# A minibinder for a bacterial phosphotransferase, edit by edit

The target is a phosphotransferase enzyme family protein from Eubacteriales.

Target sequence: MKLIAKGNTAEIYEYGNNLVCKLFYSHYPAEYIEHEFRNTAMAWTLGIRTPRAHKLVMEGDRQGIVYDRISGEMLSQKMAGQSEPVCNMWMDRFVGFHKQLLQHRADEAISYKDFLKVFATDAETLAEINALDDGNAFIHGDYHLNNVMVDEHENVVLIDMMNVCRGPALYDVARTYFLLHDNSRIQSQYLAKLGYSIKDIRPYLDVIQIIRD

Starting binder sequence: MTPEEKEKKLYKLIEQIIEVIEEMKKKYEELEEEGDGEGAKKIRDQIFALFQALAFLMYLLREVLKEQ

Backbone model:
């Protein structure tokens, strides 16, 4: 198989007929890969623009997922070195896409509180998590400029469904705000274009900051 | 904490999560064999949450490694 890209969790190989194989490194258990596969299938069924997950495969002792091949590049690459008006346009697309995603219901996904509680080492943190609102919105959990592709027709495409869960939409907004911390301009644009303030996401952001430590 | 101290702490946490996942997989199999579908589903959901925690720790580890 011909290597196309190398990531932190997996390598991407050509897989004939306009497909790719996302081949996870050997230390990842099968259940981890199956979780991503199930989440991707759910997103596809909801009508979210994502590469279709076709099947699970084995290559030696490594497991992979066969996806549609998306001809294009990451949104971060699309914006690199571009003028302010061009970057603003792509940020409109990034924000708009996230708003659309968050209107879907993910009733079958695990609760975002299940993830947060893994890190609850004391009663105070657990109480803080329990006090957060519930919700059933589709939460991507890792929505950032390197998890949105722009295809050859300039359509935005969501990738990397490992962290998908269900929860209040503002939780995913807080997650993305956190993930954008290295670029305060982009971080501020994101929140402003959504029409939210820091106060709106503060309860979620506070918990995310606690579990990072 | 220094980046090196953070790195060591993150590796230890990752190892601990992996060990917990392995123990819960055993419990999942036991509940499946006993026909306790509700119990098995609860354990499966907890395993999924642990995988998401592992992914978050790997993200934090990558951030620490950039500092070095």
């Amino acid at each position: 198989m011909k290597l196309i890209a190398k990531g932190n969790t997996a390598e991407i190989y050509e897989y004939g007929n306009n497909l790719v194989c996302k081949l996870f490194y050997s230390h990842y258990p099968a259940e981890y890969i199956e979780h991503e596969f199930r989440n991707t299938a759910m997103a596809w069924t909801l009508g979210i623009r994502t590469p279709r997950a076709h099947k699970l495969v084995m290559e030696g002792d490594r497991q992979g997922i066969v996806y549609d091949r998306i001809s294009g590049e990451m949104l971060s690459q699309k914006m690199a070195g571009q003028s302010e008006p061009v970057c603003n346009m792509w940020m409109d697309r990034f924000v708009g896409f996230h708003k659309q995603l968050l209107q879907h219901r993910a009733d079958e996904a695990i609760s975002y509180k299940d993830f947060l509680k893994v890190f609850a080492t004391d009663a105070e943190t657990l109480a803080e998590i329990n006090a957060l609102d519930d919700g059933n919105a589709f939460i991507h959990g890792d929505y950032h400029l390197n998890n949105v592709m722009v295809d050859e027709h300039e359509n935005v495409v969501l990738i990397d469904m490992m962290n998908v869960c269900r929860g209040p939409a503002l939780y995913d907004v807080a997650r993305t705000y956190f993930l954008l911390h290295d670029n305060s301009r982009i971080q501020s644009q994101y929140l402003a274009k959504l029409g939210y303030s820091i106060k709106d996401i503060r309860p979620y952001l506070d918990v995310i900051q606690i579990i990072r430590d | 904490m220094t980046p090196e101290e953070k790195e060591k702490k993150l590796y230890k946490l990752i190892e601990q999560i992996i060990e917990v996942i392995e123990e819960m997989k055993k419990k999942y199999e036991e509940l499946e064999e006993e026909g306790d579908g509700e119990g098995a589903k609860k354990i499966r959901d907890q395993i999924f949450a642990l995988f998401q925690a592992l992914a978050f720790l790997m993200y934090l580890l990558r951030e620490v490694l950039k500092e070095q």

Everything below, structures and outcomes alike, was computed by a model scoring the interface; nothing was measured at the bench.

## 1. F51G and Y59H

Carrying F51G and Y59H, the binder was predicted to attach to the target far less firmly than the starting design, which remained the current lead. Both positions are on the binder's second helix. F51 had packed against the target's E31 and Y32, and Y59 against its F178 and L179. The variant had no reliable placement, so its new contacts can't be read. Glycine has no side chain to fill the space of a phenylalanine, which may have contributed, but the two edits can't be separated.

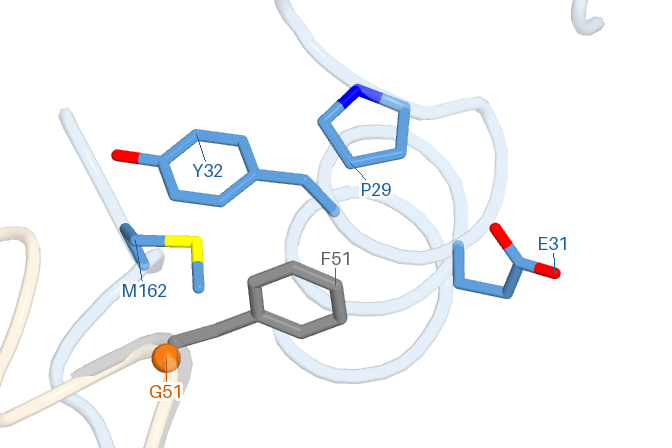
Close-up of F51G, with the variant laid onto the earlier design's pose: old side chain gray, new one orange, and target residues P29, E31, Y32 and M162 blue. Only one of the repeated predictions is pictured each time, with dashes for its possible hydrogen bonds; some don't hold up in repeat predictions, and the text doesn't count them.

## 2. L60I and R62N

Against the current lead, L60I with R62N was predicted to leave a much poorer binder, so neither edit was kept. These residues sit near the end of the binder's second helix. I60 still packed against the target's R212, as L60 had. R62 had rested on the target's N8, whereas N62 made only marginal contact there. Asparagine is shorter than arginine and uncharged, which probably explains the weakened contact, though not necessarily the whole decline.

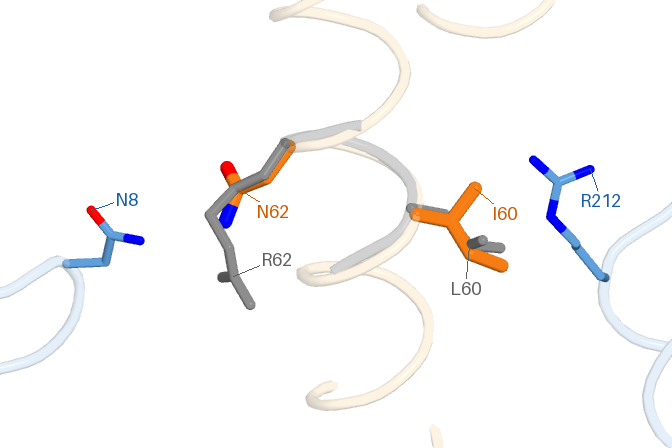
Close-up of L60I and R62N, with target residues N8 and R212.

## 3. Q52I and L57Y

The predicted affinity conferred by Q52I and L57Y trailed that of the current lead by a wide margin, and the starting design stayed in place. In the middle of the binder's second helix, Q52 had hydrogen-bonded to the target's H35 and to the backbone of M162, N163 and V164, while also packing on F115 and N163. L57 had packed on the target's F119. The variant's pose was too uncertain to show what replaced these contacts. Isoleucine's side chain can't hydrogen-bond, so losing Q52's polar network is a likely part of the cost; the share due to L57Y is unknown.

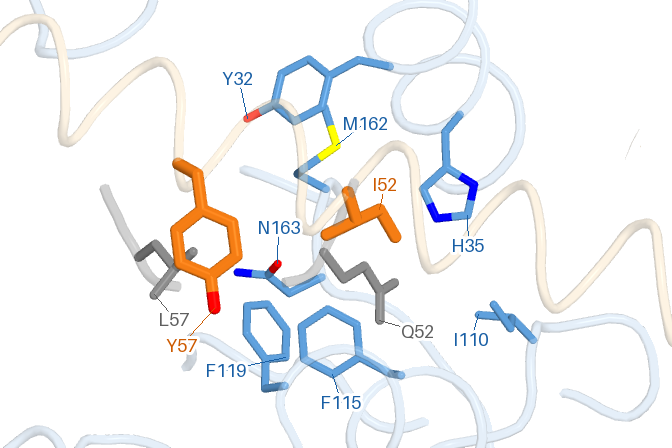
Close-up of Q52I and L57Y, with target residues Y32, H35, I110, F115, F119, M162 and N163.

## 4. L60M

In the L60M variant, recognition of the target was predicted to be far poorer than in the current lead, which was unchanged. M60 kept the packing on the target's R212 that L60 had provided. The losses were among its neighbors on the binder: F56 no longer packed on the target's I211, and Y59 let go of F178 and L179. Methionine is more flexible than leucine, so it may have supported the nearby aromatic residues less well.

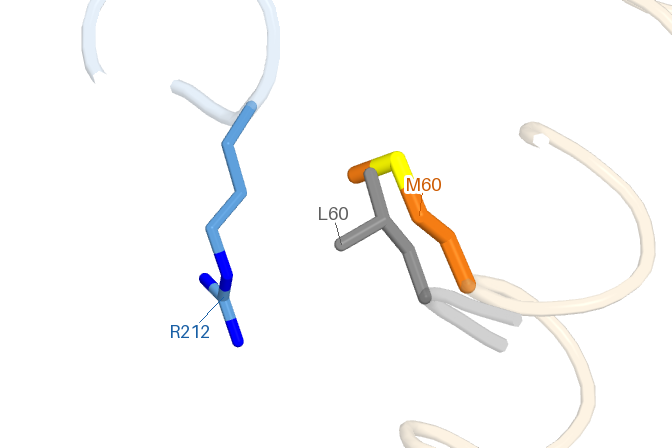
Close-up of L60M, with target residue R212.

## 5. A53E

Carrying A53E, the binder was predicted to hold the target far less firmly, and A53 was retained. This small residue on the binder's second helix had packed against the target's V118 and F119. With glutamate there, no dependable pose emerged. The likely problem is a larger, charged side chain set against two hydrophobic target residues.

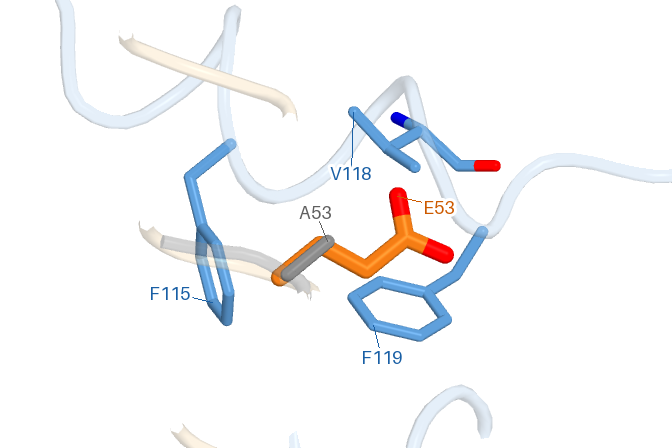
Close-up of A53E, with the variant laid onto the earlier design's pose and target residues F115, V118 and F119.

## 6. I17V and F51I

Against the current lead, I17V with F51I was predicted to leave the binder about the same, so the starting design was kept. I17, on the binder's first helix, had made only slight contact with the target's V118, and V17 made none that lasted. I51 kept F51's packing on the target's E31 and Y32 and added H35. Nearby, the binder's I47 gained contact with E31 and L54 with P29. Isoleucine is still a sizable hydrophobic side chain, which may be why it could stand in for phenylalanine here.

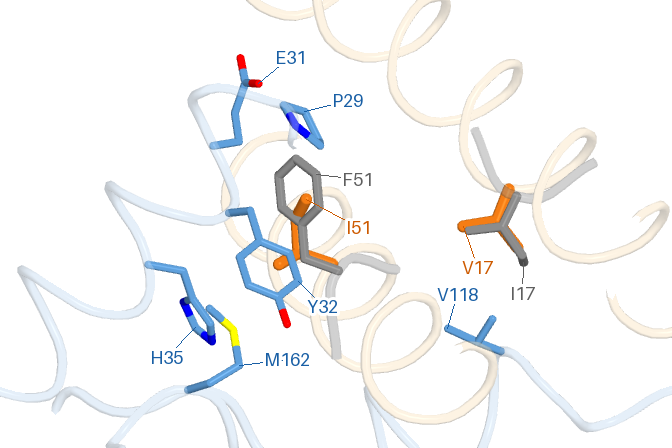
Close-up of I17V and F51I, with target residues P29, E31, Y32, H35, V118 and M162.

## 7. Q52N and A55G

The predicted affinity conferred by Q52N and A55G fell far short of the current lead's, and both edits were dropped. N52 preserved much of Q52's role: the hydrogen bond to the target's H35, those to the backbone of N163 and V164, and the packing on F115 and N163, with I110 added. It lost the bond to the backbone of M162. G55, like A55, made only light contact. Elsewhere, the binder's D45 came away from I110. Asparagine is one carbon shorter than glutamine, and glycine tends to loosen helices; either could matter, but the contacts alone don't account for so large a drop.

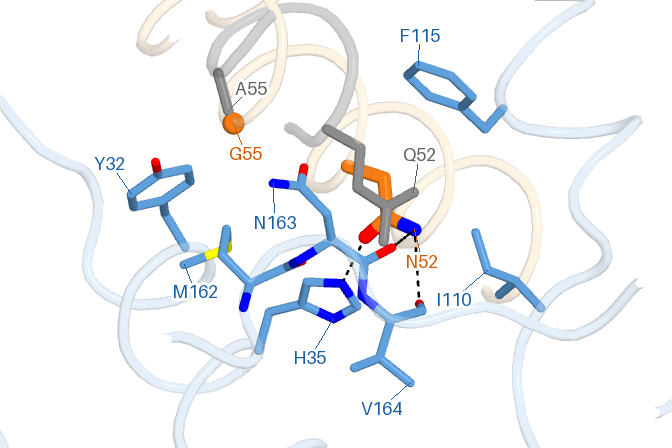
Close-up of Q52N and A55G, with target residues Y32, H35, I110, F115, M162, N163 and V164.

## 8. F56M

In the F56M variant, recognition of the target was predicted to be much poorer than in the current lead, so F56 stayed. On the binder's second helix, F56 had packed against five target residues: F115, F119, F178, I211 and R212. No trustworthy arrangement was found for M56. Methionine is hydrophobic but lacks an aromatic ring, and that ring seems to matter in a pocket lined with phenylalanines.

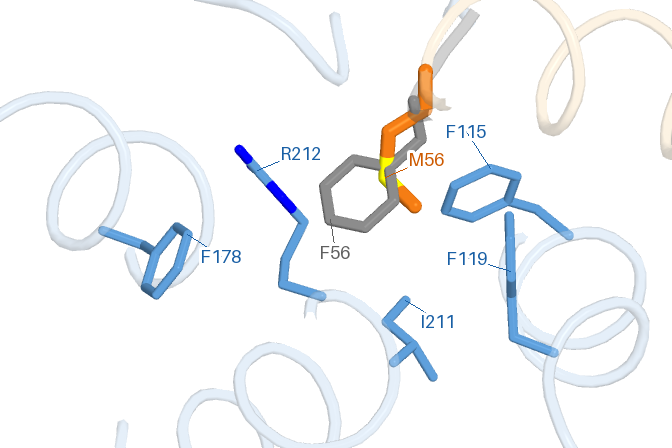
Close-up of F56M, with target residues F115, F119, F178, I211 and R212.

## 9. F48P and L60D

Carrying F48P and L60D, the binder was predicted to grip the target far less firmly, and the starting design remained the lead. F48, early in the binder's second helix, had packed on the target's H35, R38 and I110; L60, further along, had packed on R212. The variant's placement was unreliable. Proline commonly disrupts helices, a plausible reason for the collapse, though L60D was changed at the same time.

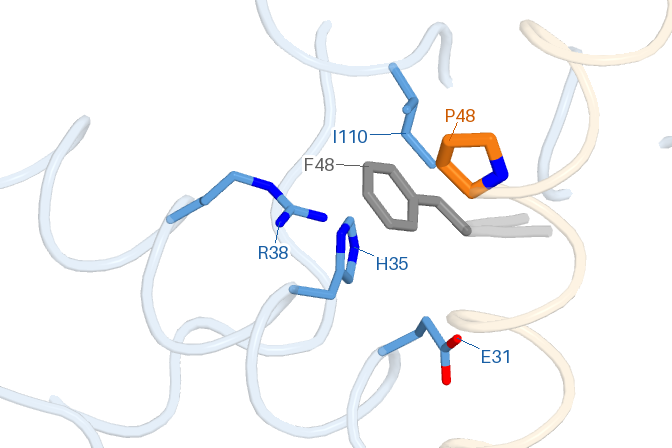
Close-up of F48P, with target residues E31, H35, R38 and I110.

## 10. F51H

Against the current lead, F51H was predicted to leave a far poorer binder, and it was not carried forward. F51 had packed on the target's E31 and Y32; with histidine in its place, the pose could not be trusted. Histidine is aromatic but polar, which suggests that this position depends on hydrophobic character more than on a ring.

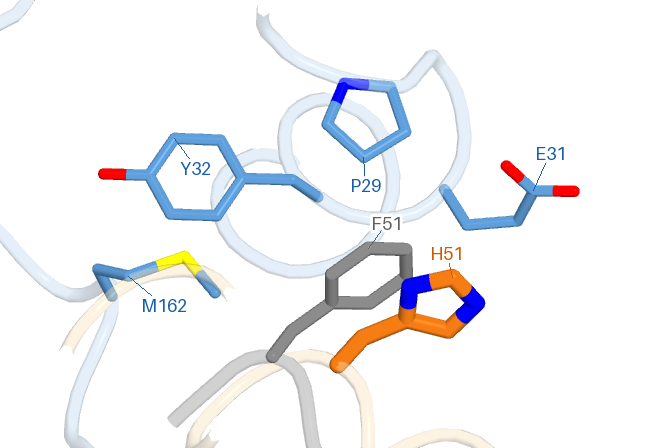
Close-up of F51H, with target residues P29, E31, Y32 and M162.

## 11. I17S

The predicted affinity conferred by I17S trailed that of the current lead, plainly but not drastically, and I17 was kept. The slight contact between this first-helix residue and the target's V118 disappeared. Serine is small and polar, so it probably suits a hydrophobic neighbor less well than isoleucine does.

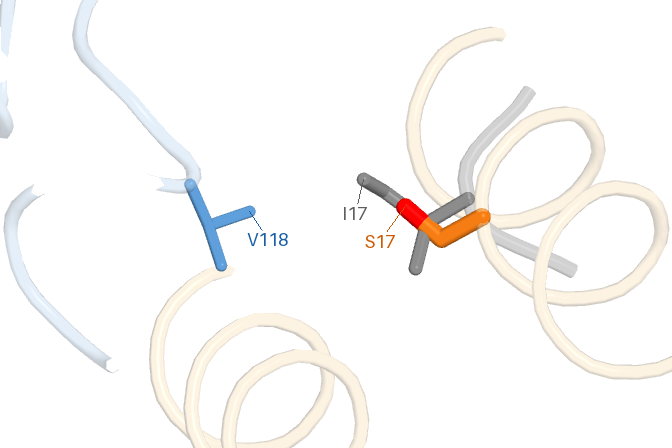
Close-up of I17S, with target residue V118.

## 12. F48Y

In the F48Y variant, recognition of the target was predicted to improve on the current lead, and F48Y was carried forward. Y48 kept F48's packing on the target's H35 and I110, and met R38 with a hydrogen bond instead of packing alone. Tyrosine retains the aromatic ring and adds a hydroxyl, the likely source of the gain beside a charged arginine.

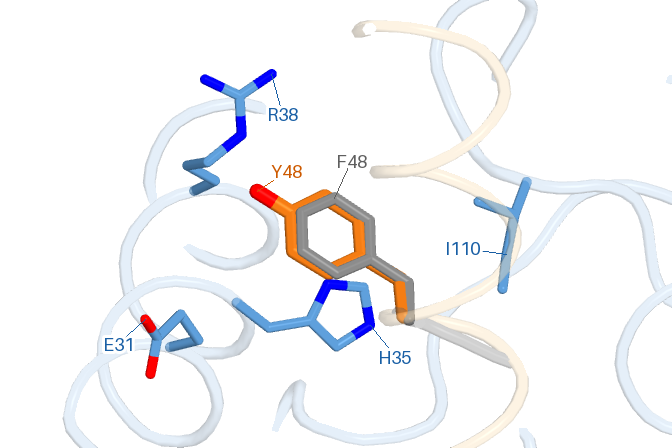
Close-up of F48Y, with target residues E31, H35, R38 and I110.

## 13. Y48L

Carrying Y48L, the binder was predicted to attach to the target less firmly than the current lead, so Y48 stayed. L48 still packed on the target's H35 and I110 but gave up the hydrogen bond to R38. The binder's R44 also moved out of the like-charged proximity to R38 seen before, which might have been expected to help. Losing tyrosine's polar group is the simplest explanation for the decline.

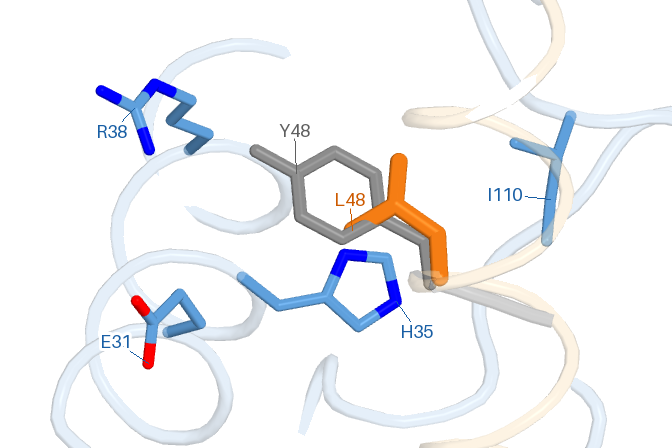
Close-up of Y48L, with target residues E31, H35, R38 and I110.

## 14. A53D and F56Y

Against the current lead, A53D with F56Y was predicted to leave a much poorer binder, and neither edit was kept. A53 had packed on the target's V118 and F119, and F56 on F115, F119, F178, I211 and R212. The variant could not be placed with confidence. Both edits brought polar groups into largely hydrophobic surroundings, a probable handicap, but their effects can't be told apart.

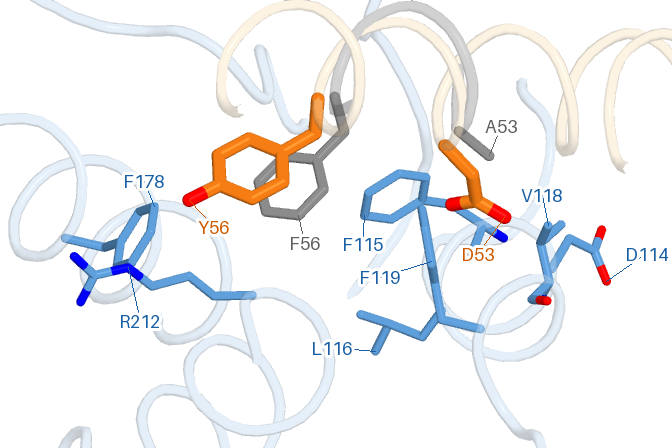
Close-up of A53D and F56Y, with the variant laid onto the earlier design's pose and target residues D114, F115, L116, V118, F119, F178 and R212.

## 15. Y48G and Q52R

The predicted affinity conferred by Y48G and Q52R was far below that of the current lead, which still carried only F48Y. Y48 had packed on the target's H35 and I110 and hydrogen-bonded to R38; Q52 had bonded to H35 and to the backbone of M162, N163 and V164. No firm pose was available for the replacements. Glycine removes tyrosine's whole side chain, while arginine is bulkier than glutamine and charged, so either edit could have done harm.

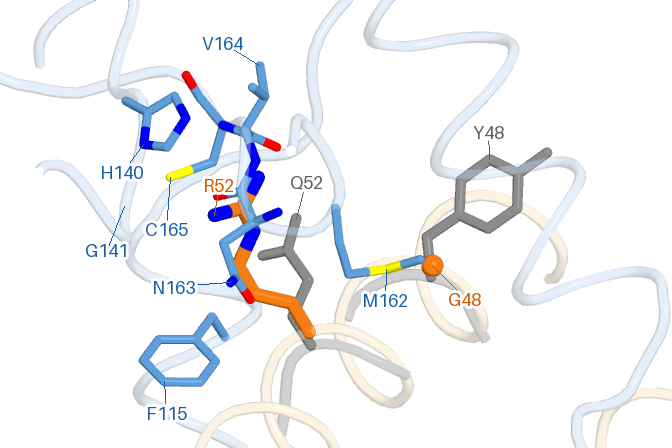
Close-up of Y48G and Q52R, with the variant laid onto the earlier design's pose and target residues F115, H140, G141, M162, N163, V164 and C165.

## 16. K6Y and A55D

In the variant with K6Y and A55D, recognition of the target was predicted to be better than in the current lead, and both edits joined F48Y. K6, on the binder's first helix, had made no lasting contact; Y6 hydrogen-bonded to the backbone of the target's R212. On the second helix, A55 had only grazed the target, whereas D55 hydrogen-bonded to Y32 and packed on it. In exchange, the binder's Q52 packed on H35 instead of hydrogen-bonding to it, and M58 left Y28. The new polar contacts probably outweighed those losses, but the gain belongs to the pair.

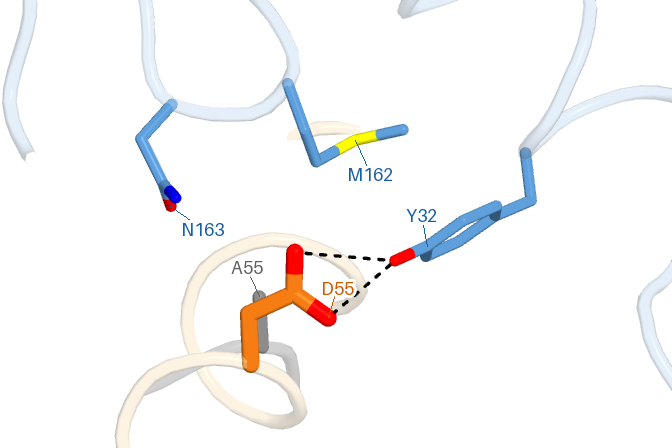
Close-up of A55D, with target residues Y32, M162 and N163.

## 17. L13R

Carrying L13R, the binder was predicted to attach to the target more firmly than the current lead, and the edit was added to F48Y, K6Y and A55D. L13, on the binder's first helix, had made no steady contact with the target; R13 packed on F119. Arginine's greater length probably let it reach that ring, and its positive charge can sit favorably against an aromatic face.

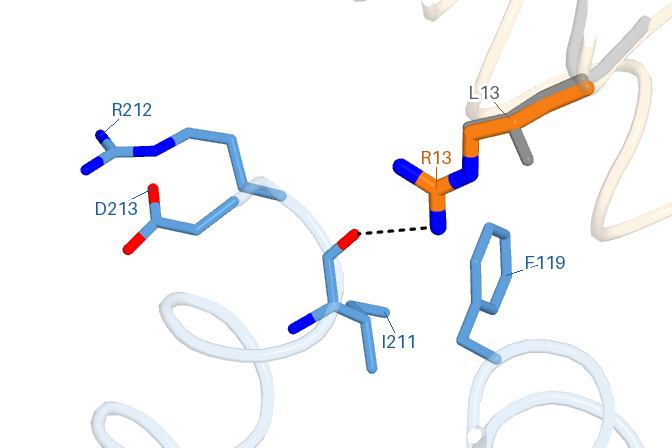
Close-up of L13R, with target residues F119, I211, R212 and D213.

## 18. F51V

Against the current lead, F51V was predicted to leave the binder about the same, so F51 was retained. V51 kept the packing on the target's E31 and Y32, gave up P29, and picked up H35 and M162. Among its binder neighbors, I47 gained contact with E31, L54 with P29, and D55 with M162. These gains may have offset the loss of phenylalanine's bulk.

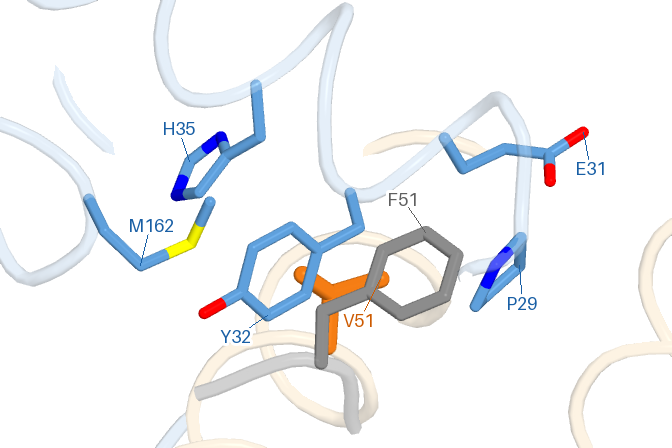
Close-up of F51V, with target residues P29, E31, Y32, H35 and M162.

## The final design

The best design carried K6Y, L13R, F48Y and A55D, and was predicted to bind far better than the starting design.

Final binder sequence: MTPEEYEKKLYKRIEQIIEVIEEMKKKYEELEEEGDGEGAKKIRDQIYALFQALDFLMYLLREVLKEQ

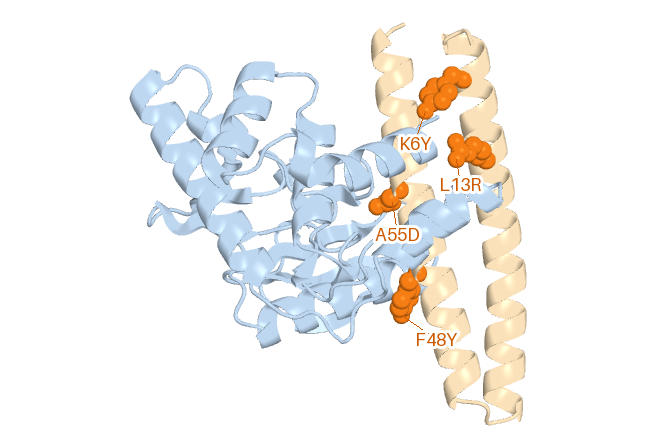
The whole final complex, with the target pale blue, the binder pale orange, and the side chains that differ from the start shown as orange spheres.

## What this target wants from a binder

The predictions favor a second helix that carries most of the interface, with a first helix adding contacts along its edge. At binder position 56, they favor phenylalanine among the target's F115, F119, F178 and I211: methionine alone failed badly, and tyrosine failed alongside A53D. Position 53 should stay small and uncharged against V118 and F119, since glutamate alone was costly and aspartate failed in a pair. Leucine suits position 60 beside R212; even methionine was a severe setback, and isoleucine and aspartate fared no better in pairs.

Position 48 favors tyrosine, which combines packing on H35 and I110 with a polar group near R38. Phenylalanine and leucine both ranked lower, while proline and glycine appeared only in failed pairs. Position 51 needs hydrophobic bulk near E31 and Y32 but is not particular about shape: valine matched phenylalanine, as did isoleucine alongside I17V, whereas histidine failed. Glutamine looks best at position 52, facing the backbone of M162 to V164, though every replacement there was tested with a second edit.

On the first helix, arginine at position 13 is favored for reaching F119, and serine is best avoided at position 17, near V118. Tyrosine at position 6 and aspartate at position 55 look useful together, but their separate contributions remain unknown. The salt bridge between the binder's K25 and the target's E31 was never tested, nor was the binder's E63, which sits close to the like-charged D182 while hydrogen-bonding to H181.